Side-chain swaps in a nanobody designed against a DUF7683 protein

The target was a DUF7683 domain-containing protein from Tellurirhabdus, possibly a single domain of it: MALDTEDPGPIQRVVSVFEKESSQFVKLIPLQHFSLEKYKATFDVPANDPSMHEFYEISPEHMPLFRDENIGFAFDEHIYYVECARIEKESSA

The starting nanobody, numbered sequentially along its chain, was: QVQLQESGGGLVQAGGSLRLSCAVSGISIDYYFMYWYRQAPGKQRELVAIINSFGATKYADSAKGRFTISRDNTKNTVYLQMDNLKPEDTAVYYCNARNLYGDYWGQGTQVTVSS

The two are predicted to dock like this:
Amino acid sequence: MALDTEDPGPIQRVVSVFEKESSQFVKLIPLQHFSLEKYKATFDVPANDPSMHEFYEISPEHMPLFRDENIGFAFDEHIYYVECARIEKESSA
Amino acid sequence: QVQLQESGGGLVQAGGSLRLSCAVSGISIDYYFMYWYRQAPGKQRELVAIINSFGATKYADSAKGRFTISRDNTKNTVYLQMDNLKPEDTAVYYCNARNLYGDYWGQGTQVTVSS
Repeated sequence: MALDTEDPGPIQRVVSVFEKESSQFVKLIPLQHFSLEKYKATFDVPANDPSMHEFYEISPEHMPLFRDENIGFAFDEHIYYVECARIEKESSA
Repeated sequence: QVQLQESGGGLVQAGGSLRLSCAVSGISIDYYFMYWYRQAPGKQRELVAIINSFGATKYADSAKGRFTISRDNTKNTVYLQMDNLKPEDTAVYYCNARNLYGDYWGQGTQVTVSS
């Protein structure tokens, strides 16, 4: 996509991983195949968060959405969230 | 160089309030997940609160309803408002900035809650 119109800037979509018992942070995993349309069709996204800027917990029923992602889910040990962050780099300095 | 500097800790009576600040230089907090952690003597460092670059927040169960994380991008500063403090909240509180490319920590600020 050469042009990025109506976008508040580049956004990186990630899965954040936390220990289930201790809530300790484990890692961030970048999503390779994020689609806002498909994700909103799968998660219960409230009307006041149309761009999915909040944290969305991943459950086993969401697995078809992550089929092509390189994520080894272990729900008995970890909690996973879809979330996002702004990206600093536009390649124009 | 990246620097995170916590301030606002101190001694407070149970039921009191403190506001912690994490002043950040060398990076913009707009591109990071910002965290508050704490560590009591003899215990593992534990997560307290998260705020992302869009202002979305998440809290540990021990902090819910009492603590509020917030950010001020014009000052490049993150805050932790701590209300109804309990002796169990006594700890060194650390600020952390993290994304896919960086992971930076402050040196911590002591909070001591007397009964």

All structures and changes in binding described here were predicted computationally, and none was confirmed by measurement.

Trial 1 made two swaps in CDR1, Y31W and F33Y. Tyr31 lay against the target's Arg86, Ile87 and Glu88, and Phe33 against its Val14, Leu28 and Glu83 to Ala85. The variant's predicted grip was looser than that of the starting design, which remained the running best. Trp31 kept the same partners, while Tyr33 traded Val14 for a hydrogen bond to the target's Cys84 backbone. Either larger ring may have fitted less comfortably.

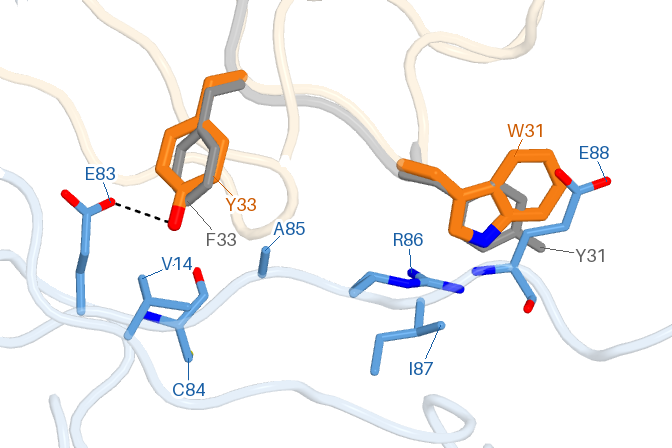
F33Y and Y31W near the target's Val14 and Glu83 to Glu88, with old side chains gray, new ones orange and target residues blue. Each close-up shows one of several predicted models, with close polar atoms joined by dashes; the text counts only contacts that most of the models share.

Trial 2 paired Y31G with L100I, in CDR3, where leucine touched the target's Gln12, Val14, Leu28 and Pro30. This variant seemed, in the model, to bind less strongly than the running best. Gly31 only grazed the target and Ile100 missed Val14, so lost surface at either site could be responsible.

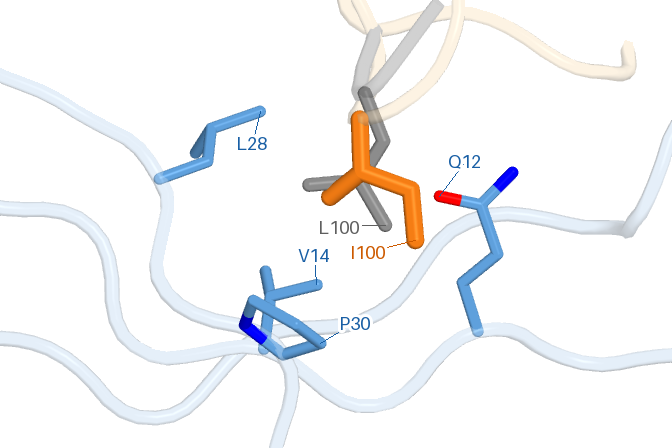
L100I with the target's Gln12, Val14, Leu28 and Pro30.

Trial 3 combined F54G and T57A in CDR2. Phe54 nestled among the target's Ile11, His53, Cys84, Ala85 and Arg86, whereas Thr57 merely brushed its Phe55. Predicted affinity trailed the running best by a wide margin. Gly54 held no steady contact, and the binder's Asp30 lost its salt bridge to Arg86. Ala57 remained peripheral, making the missing ring the likelier cause.

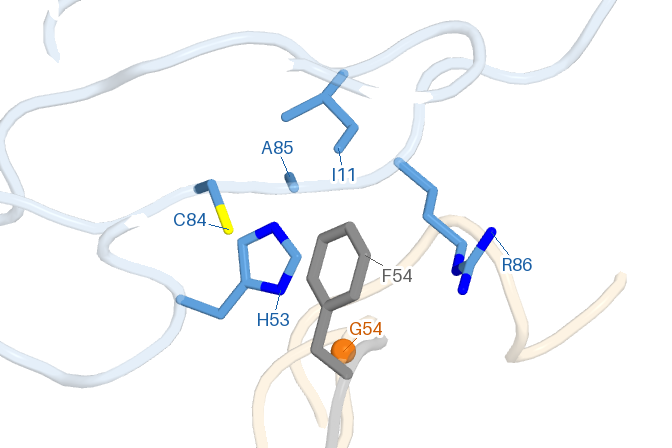
F54G with the target's Ile11, His53 and Cys84 to Arg86.

Trial 4 brought Y35V and A56M. Tyr35 skimmed the target's Phe25, and Ala56 rested on its Glu54 and Phe55. These swaps hardly altered predicted binding and were not kept. Met56 reached the target's His53 as well, and the binder's Tyr37 engaged Gln24 and Phe25. The Asp30 salt bridge and two Phe33 contacts disappeared, however, so gains and losses may have cancelled.

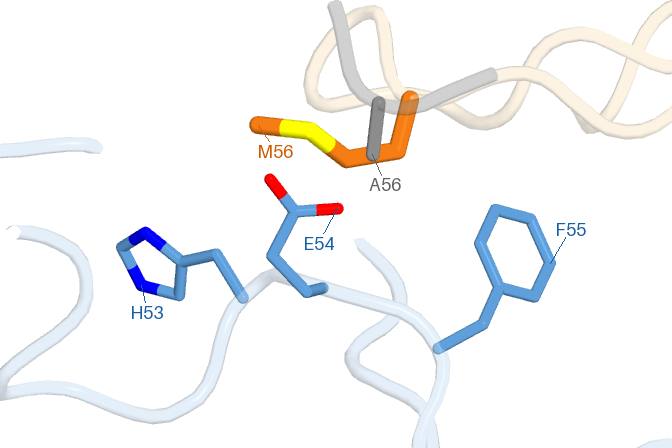
A56M with the target's His53, Glu54 and Phe55.

Trial 5 introduced Y31K, replacing the ring along the target's Arg86 to Glu88, and N99V, at a residue in faint contact with its Leu28. When these were modeled, the complex was strongly destabilized. The binder shifted, Lys31 retained only Arg86, the Asp30 salt bridge broke, and Phe33 left the target's Val14 and Leu28. A positive charge beside that arginine was plausibly unwelcome, though Val99 may have contributed.

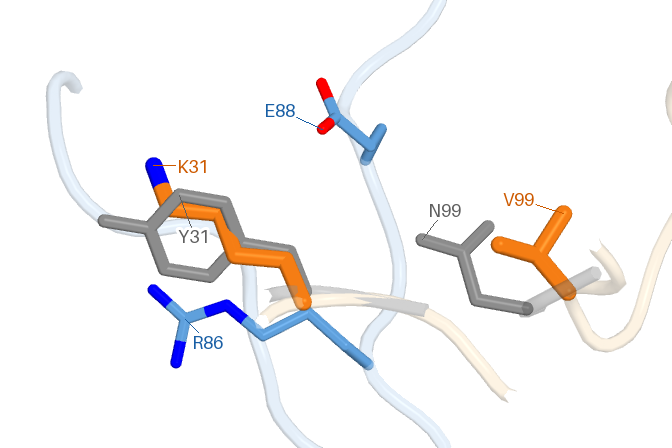
Y31K and N99V near the target's Arg86 and Glu88, with the old binder laid onto the new pose.

Trial 6 removed the same tyrosine with Y31G and added A56N beside the target's Glu54 and Phe55. What followed was a predicted impairment of binding. Asn56 and the binder's Ser28 gained hydrogen bonds to the backbones of His53 and Glu88, respectively, but these apparently could not replace the surface that Tyr31 had covered.

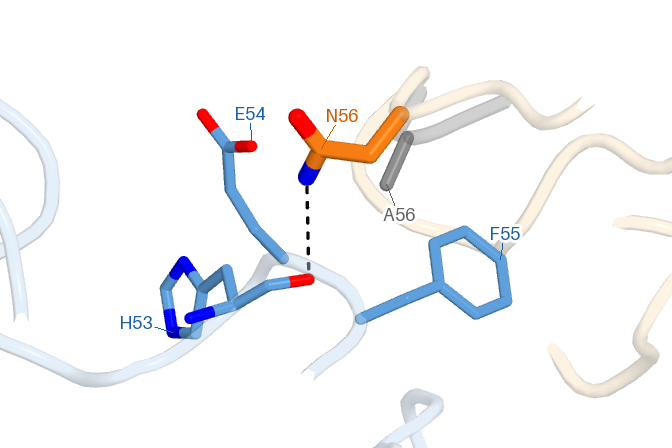
A56N with the target's His53, Glu54 and Phe55.

Trial 7 used Y31R and F54S, exchanging both rings that flanked the target's Arg86. The predicted grip was far looser than before. The binder could not be placed reliably, so its new contacts offered no explanation, though losing two aromatic side chains while adding a positive charge was a plausible cause.

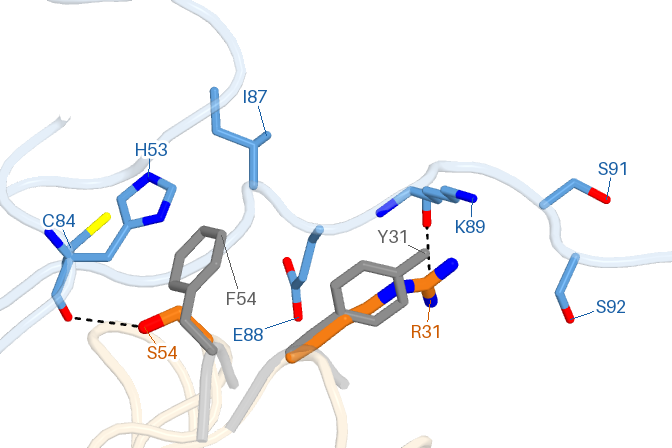
F54S and Y31R near the target's His53, Cys84, Ile87 and Glu88.

Trial 8 coupled Y31M, along the target's Arg86 to Glu88, with F33E, at the ring spanning its Val14, Leu28 and Glu83 to Ala85. The variant appeared in the model to bind more strongly and became the running best, carrying both swaps forward. Met31 preserved the tyrosine's partners, Glu33 met the target's Phe55, and the binder's Leu47 picked up Ser23. Yet Glu33 sat near the like-charged Glu83, Phe54 lost the target's Ile11, and Arg86 lost both its salt bridge to Asp30 and its backbone hydrogen bond to the binder's Ser53. The contacts did not explain the gain.

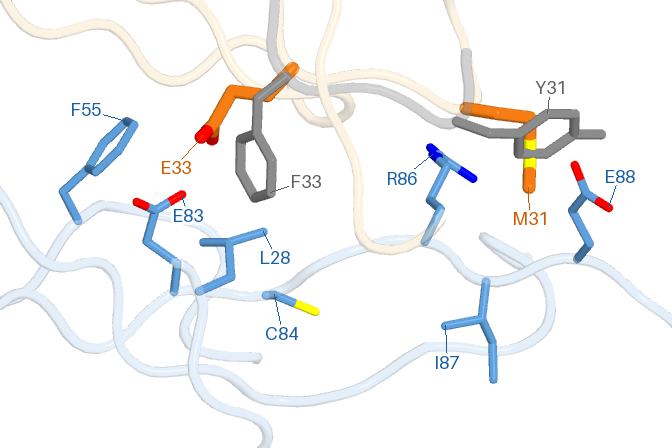
F33E and Y31M with the target's Leu28, Phe55, Glu83 and Arg86 to Glu88.

Trial 9 made K58L and N99S. Lys58 lay across the target's Phe55 and Tyr81, while Asn99 was at the fringe of its Leu28. Predicted affinity roughly equalled that of the running best, which stayed in place. Leu58 touched the same two rings and Ser99 remained marginal, suggesting that lysine's hydrocarbon stem mattered more than its charge.

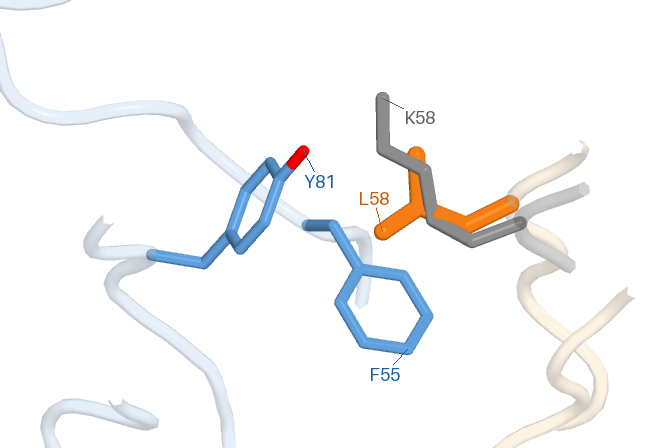
K58L with the target's Phe55 and Tyr81.

Trial 10 joined N52D to A56S. Asn52 hydrogen-bonded to the target's His53 backbone and touched its Phe55, while Ala56 met Glu54 and Phe55. In this binder, the swaps sharply reduced predicted binding, and no dependable arrangement emerged. Aspartate cannot normally donate a hydrogen bond as asparagine does, and it would add negative charge near the target's Glu54 and Glu83, but its role was not separated from the serine's.

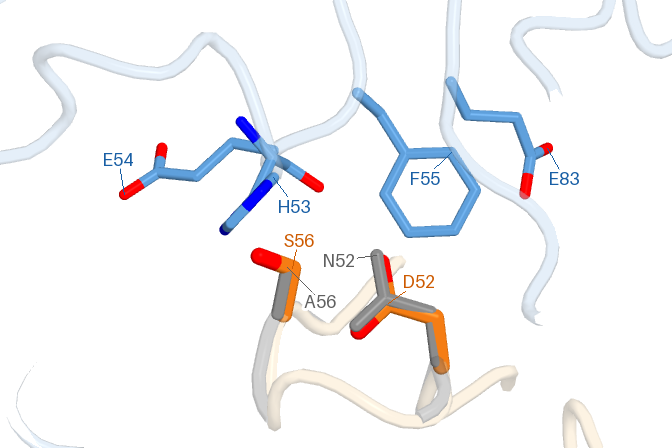
A56S and N52D with the target's His53, Glu54, Phe55 and Glu83.

Trial 11 combined I50L and F54H. Ile50 contacted the target's Phe18 and Phe55, and Phe54 now lay against its His53, Cys84 and Arg86. The modeled complex was greatly destabilized. Leu50 kept both partners, but His54 lost Cys84. The smaller, more polar ring probably filled this site poorly, although leucine's different branching might also have mattered.

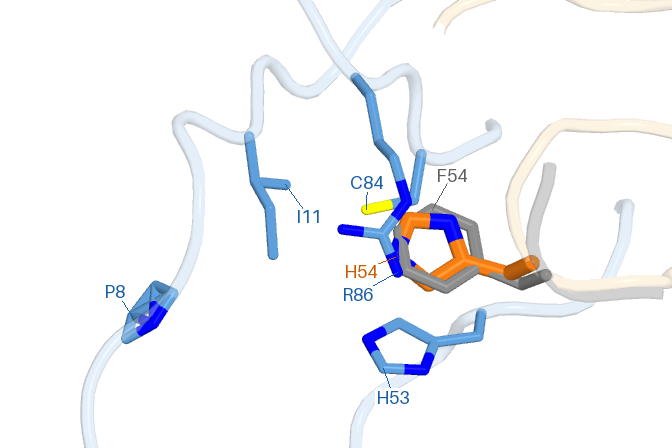
F54H with the target's Pro8, Ile11, His53, Cys84 and Arg86.

Trial 12 put F54E into that same site, together with D30G, at a residue that had a backbone hydrogen bond with the target's Arg86. The predicted consequence was a severe impairment. The binder moved and Gly30 scarcely reached Arg86. Glu54 of the binder formed a salt bridge with that arginine and touched Ile11, His53 and Cys84, but charge pairing seemed a poor substitute for a nonpolar ring.

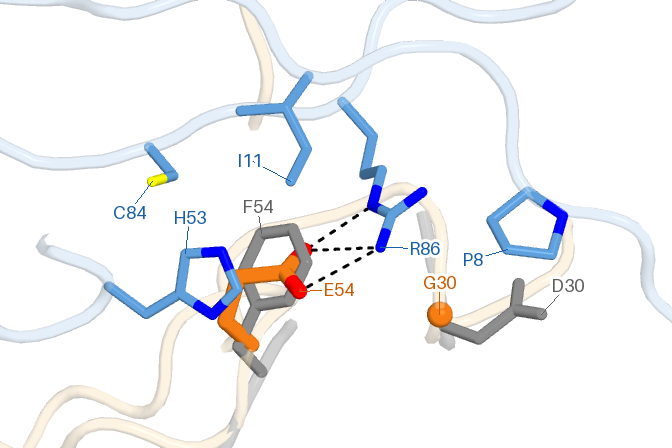
F54E and D30G with the target's Ile11, His53, Cys84 and Arg86.

Trial 13 made K58F and R98F, replacing the lysine over the target's Phe55 and Tyr81 and the arginine against its Phe25. The variant's computed hold was much looser than before, and the model could not settle on a placement. Rigid rings may not have fitted where flexible chains had, and the binder also shed two positive charges against an acidic target.

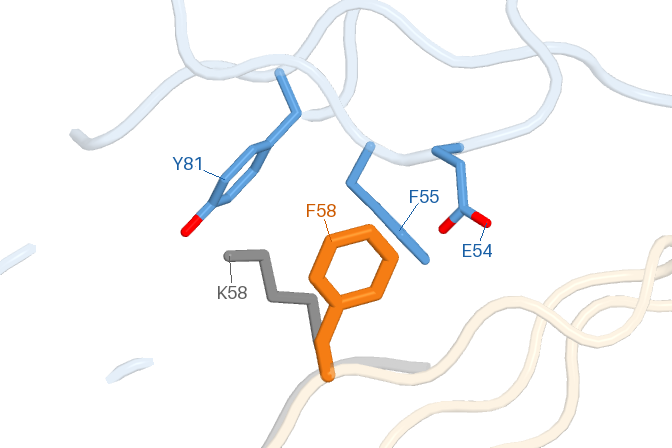
K58F with the target's Glu54, Phe55 and Tyr81, the variant laid onto the earlier design's pose.

Trial 14 paired D30T, at the backbone link to the target's Arg86, with F54Y, beside its His53, Cys84 and Arg86. Predicted binding was far weaker than for the running best. Tyr54 kept all three partners, while Thr30 lost the hydrogen bond. That loss or an awkwardly placed tyrosine hydroxyl could have been the cause, though the contacts hardly accounted for so large a drop.

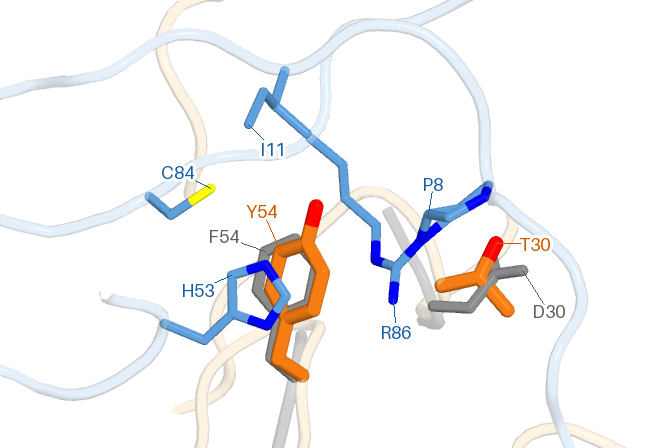
F54Y and D30T with the target's Ile11, His53, Cys84 and Arg86.

Trial 15 changed the same ring with F54M and added T57V at the edge of the target's Phe55. Computed affinity fell well behind the running best. The binder repositioned, leaving Met54 against the target's Pro46, and its Arg45 and Asn52 lost their hydrogen bonds to Gln24 and His53. With Val57 still peripheral, this suggested that position 54 needed a particular shape as well as hydrophobicity.

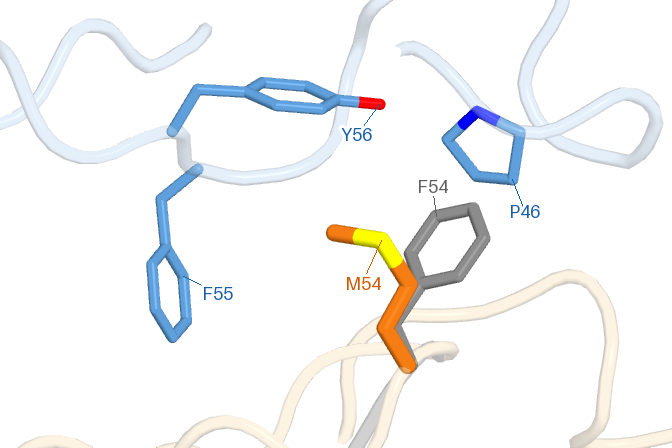
F54M with the target's Pro46, Phe55 and Tyr56, the old binder laid onto the new pose.

Trial 16 made M31Y and A56H, where Met31 lay along the target's Arg86 to Glu88 and Ala56 on its Glu54 and Phe55. These swaps boosted predicted binding, and both were kept. The restored Tyr31 had the same partners, His56 extended to the target's His53, and the binder's Ser53 regained its hydrogen bond to the Arg86 backbone. Broader ring contacts on either side of Phe54 may have helped, but neither swap was tested alone.

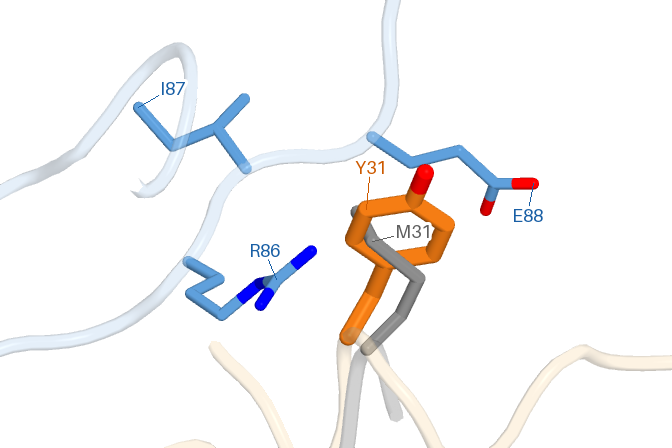
M31Y with the target's Arg86, Ile87 and Glu88.

That variant was the overall best. It differed from the start only by F33E and A56H, had a confidently modeled interface, and was predicted to bind far better: QVQLQESGGGLVQAGGSLRLSCAVSGISIDYYEMYWYRQAPGKQRELVAIINSFGHTKYADSAKGRFTISRDNTKNTVYLQMDNLKPEDTAVYYCNARNLYGDYWGQGTQVTVSS

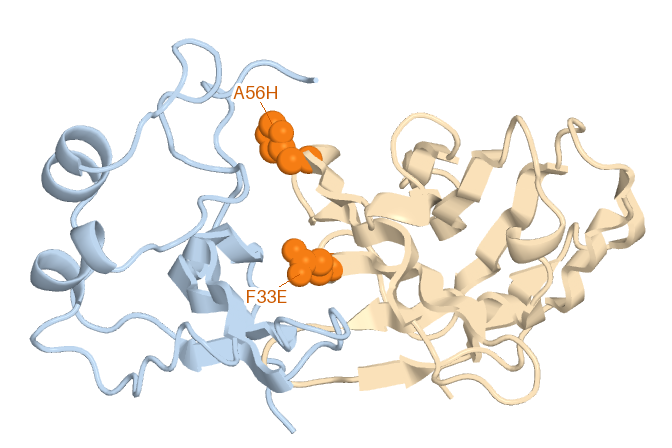
The whole final complex, with the target pale blue, the binder pale orange and side chains that differ from the start as orange spheres.

For this target, the predictions favor above all phenylalanine at binder position 54, against the target's His53, Cys84 and Arg86. Every variant replacing it fared far worse, though each carried a second swap. They also favor tyrosine, or possibly methionine, at 31 along Arg86 to Glu88, and the combination of Glu33 and His56 around the target's Phe55. The best design retained hydrogen bonds from Asn52 and Ser53 to the target backbone, Ile50 against Phe18 and Phe55, Arg98 against Phe25, and Leu100 in the patch around Val14 and Leu28. Position 58 appeared to accept lysine or leucine over Phe55 and Tyr81. The predictions argue against glycine or positive charge at 31, aspartate at 52, replacing Asp30, and phenylalanines at 58 and 98 together, with the caution that all these were judged in paired swaps.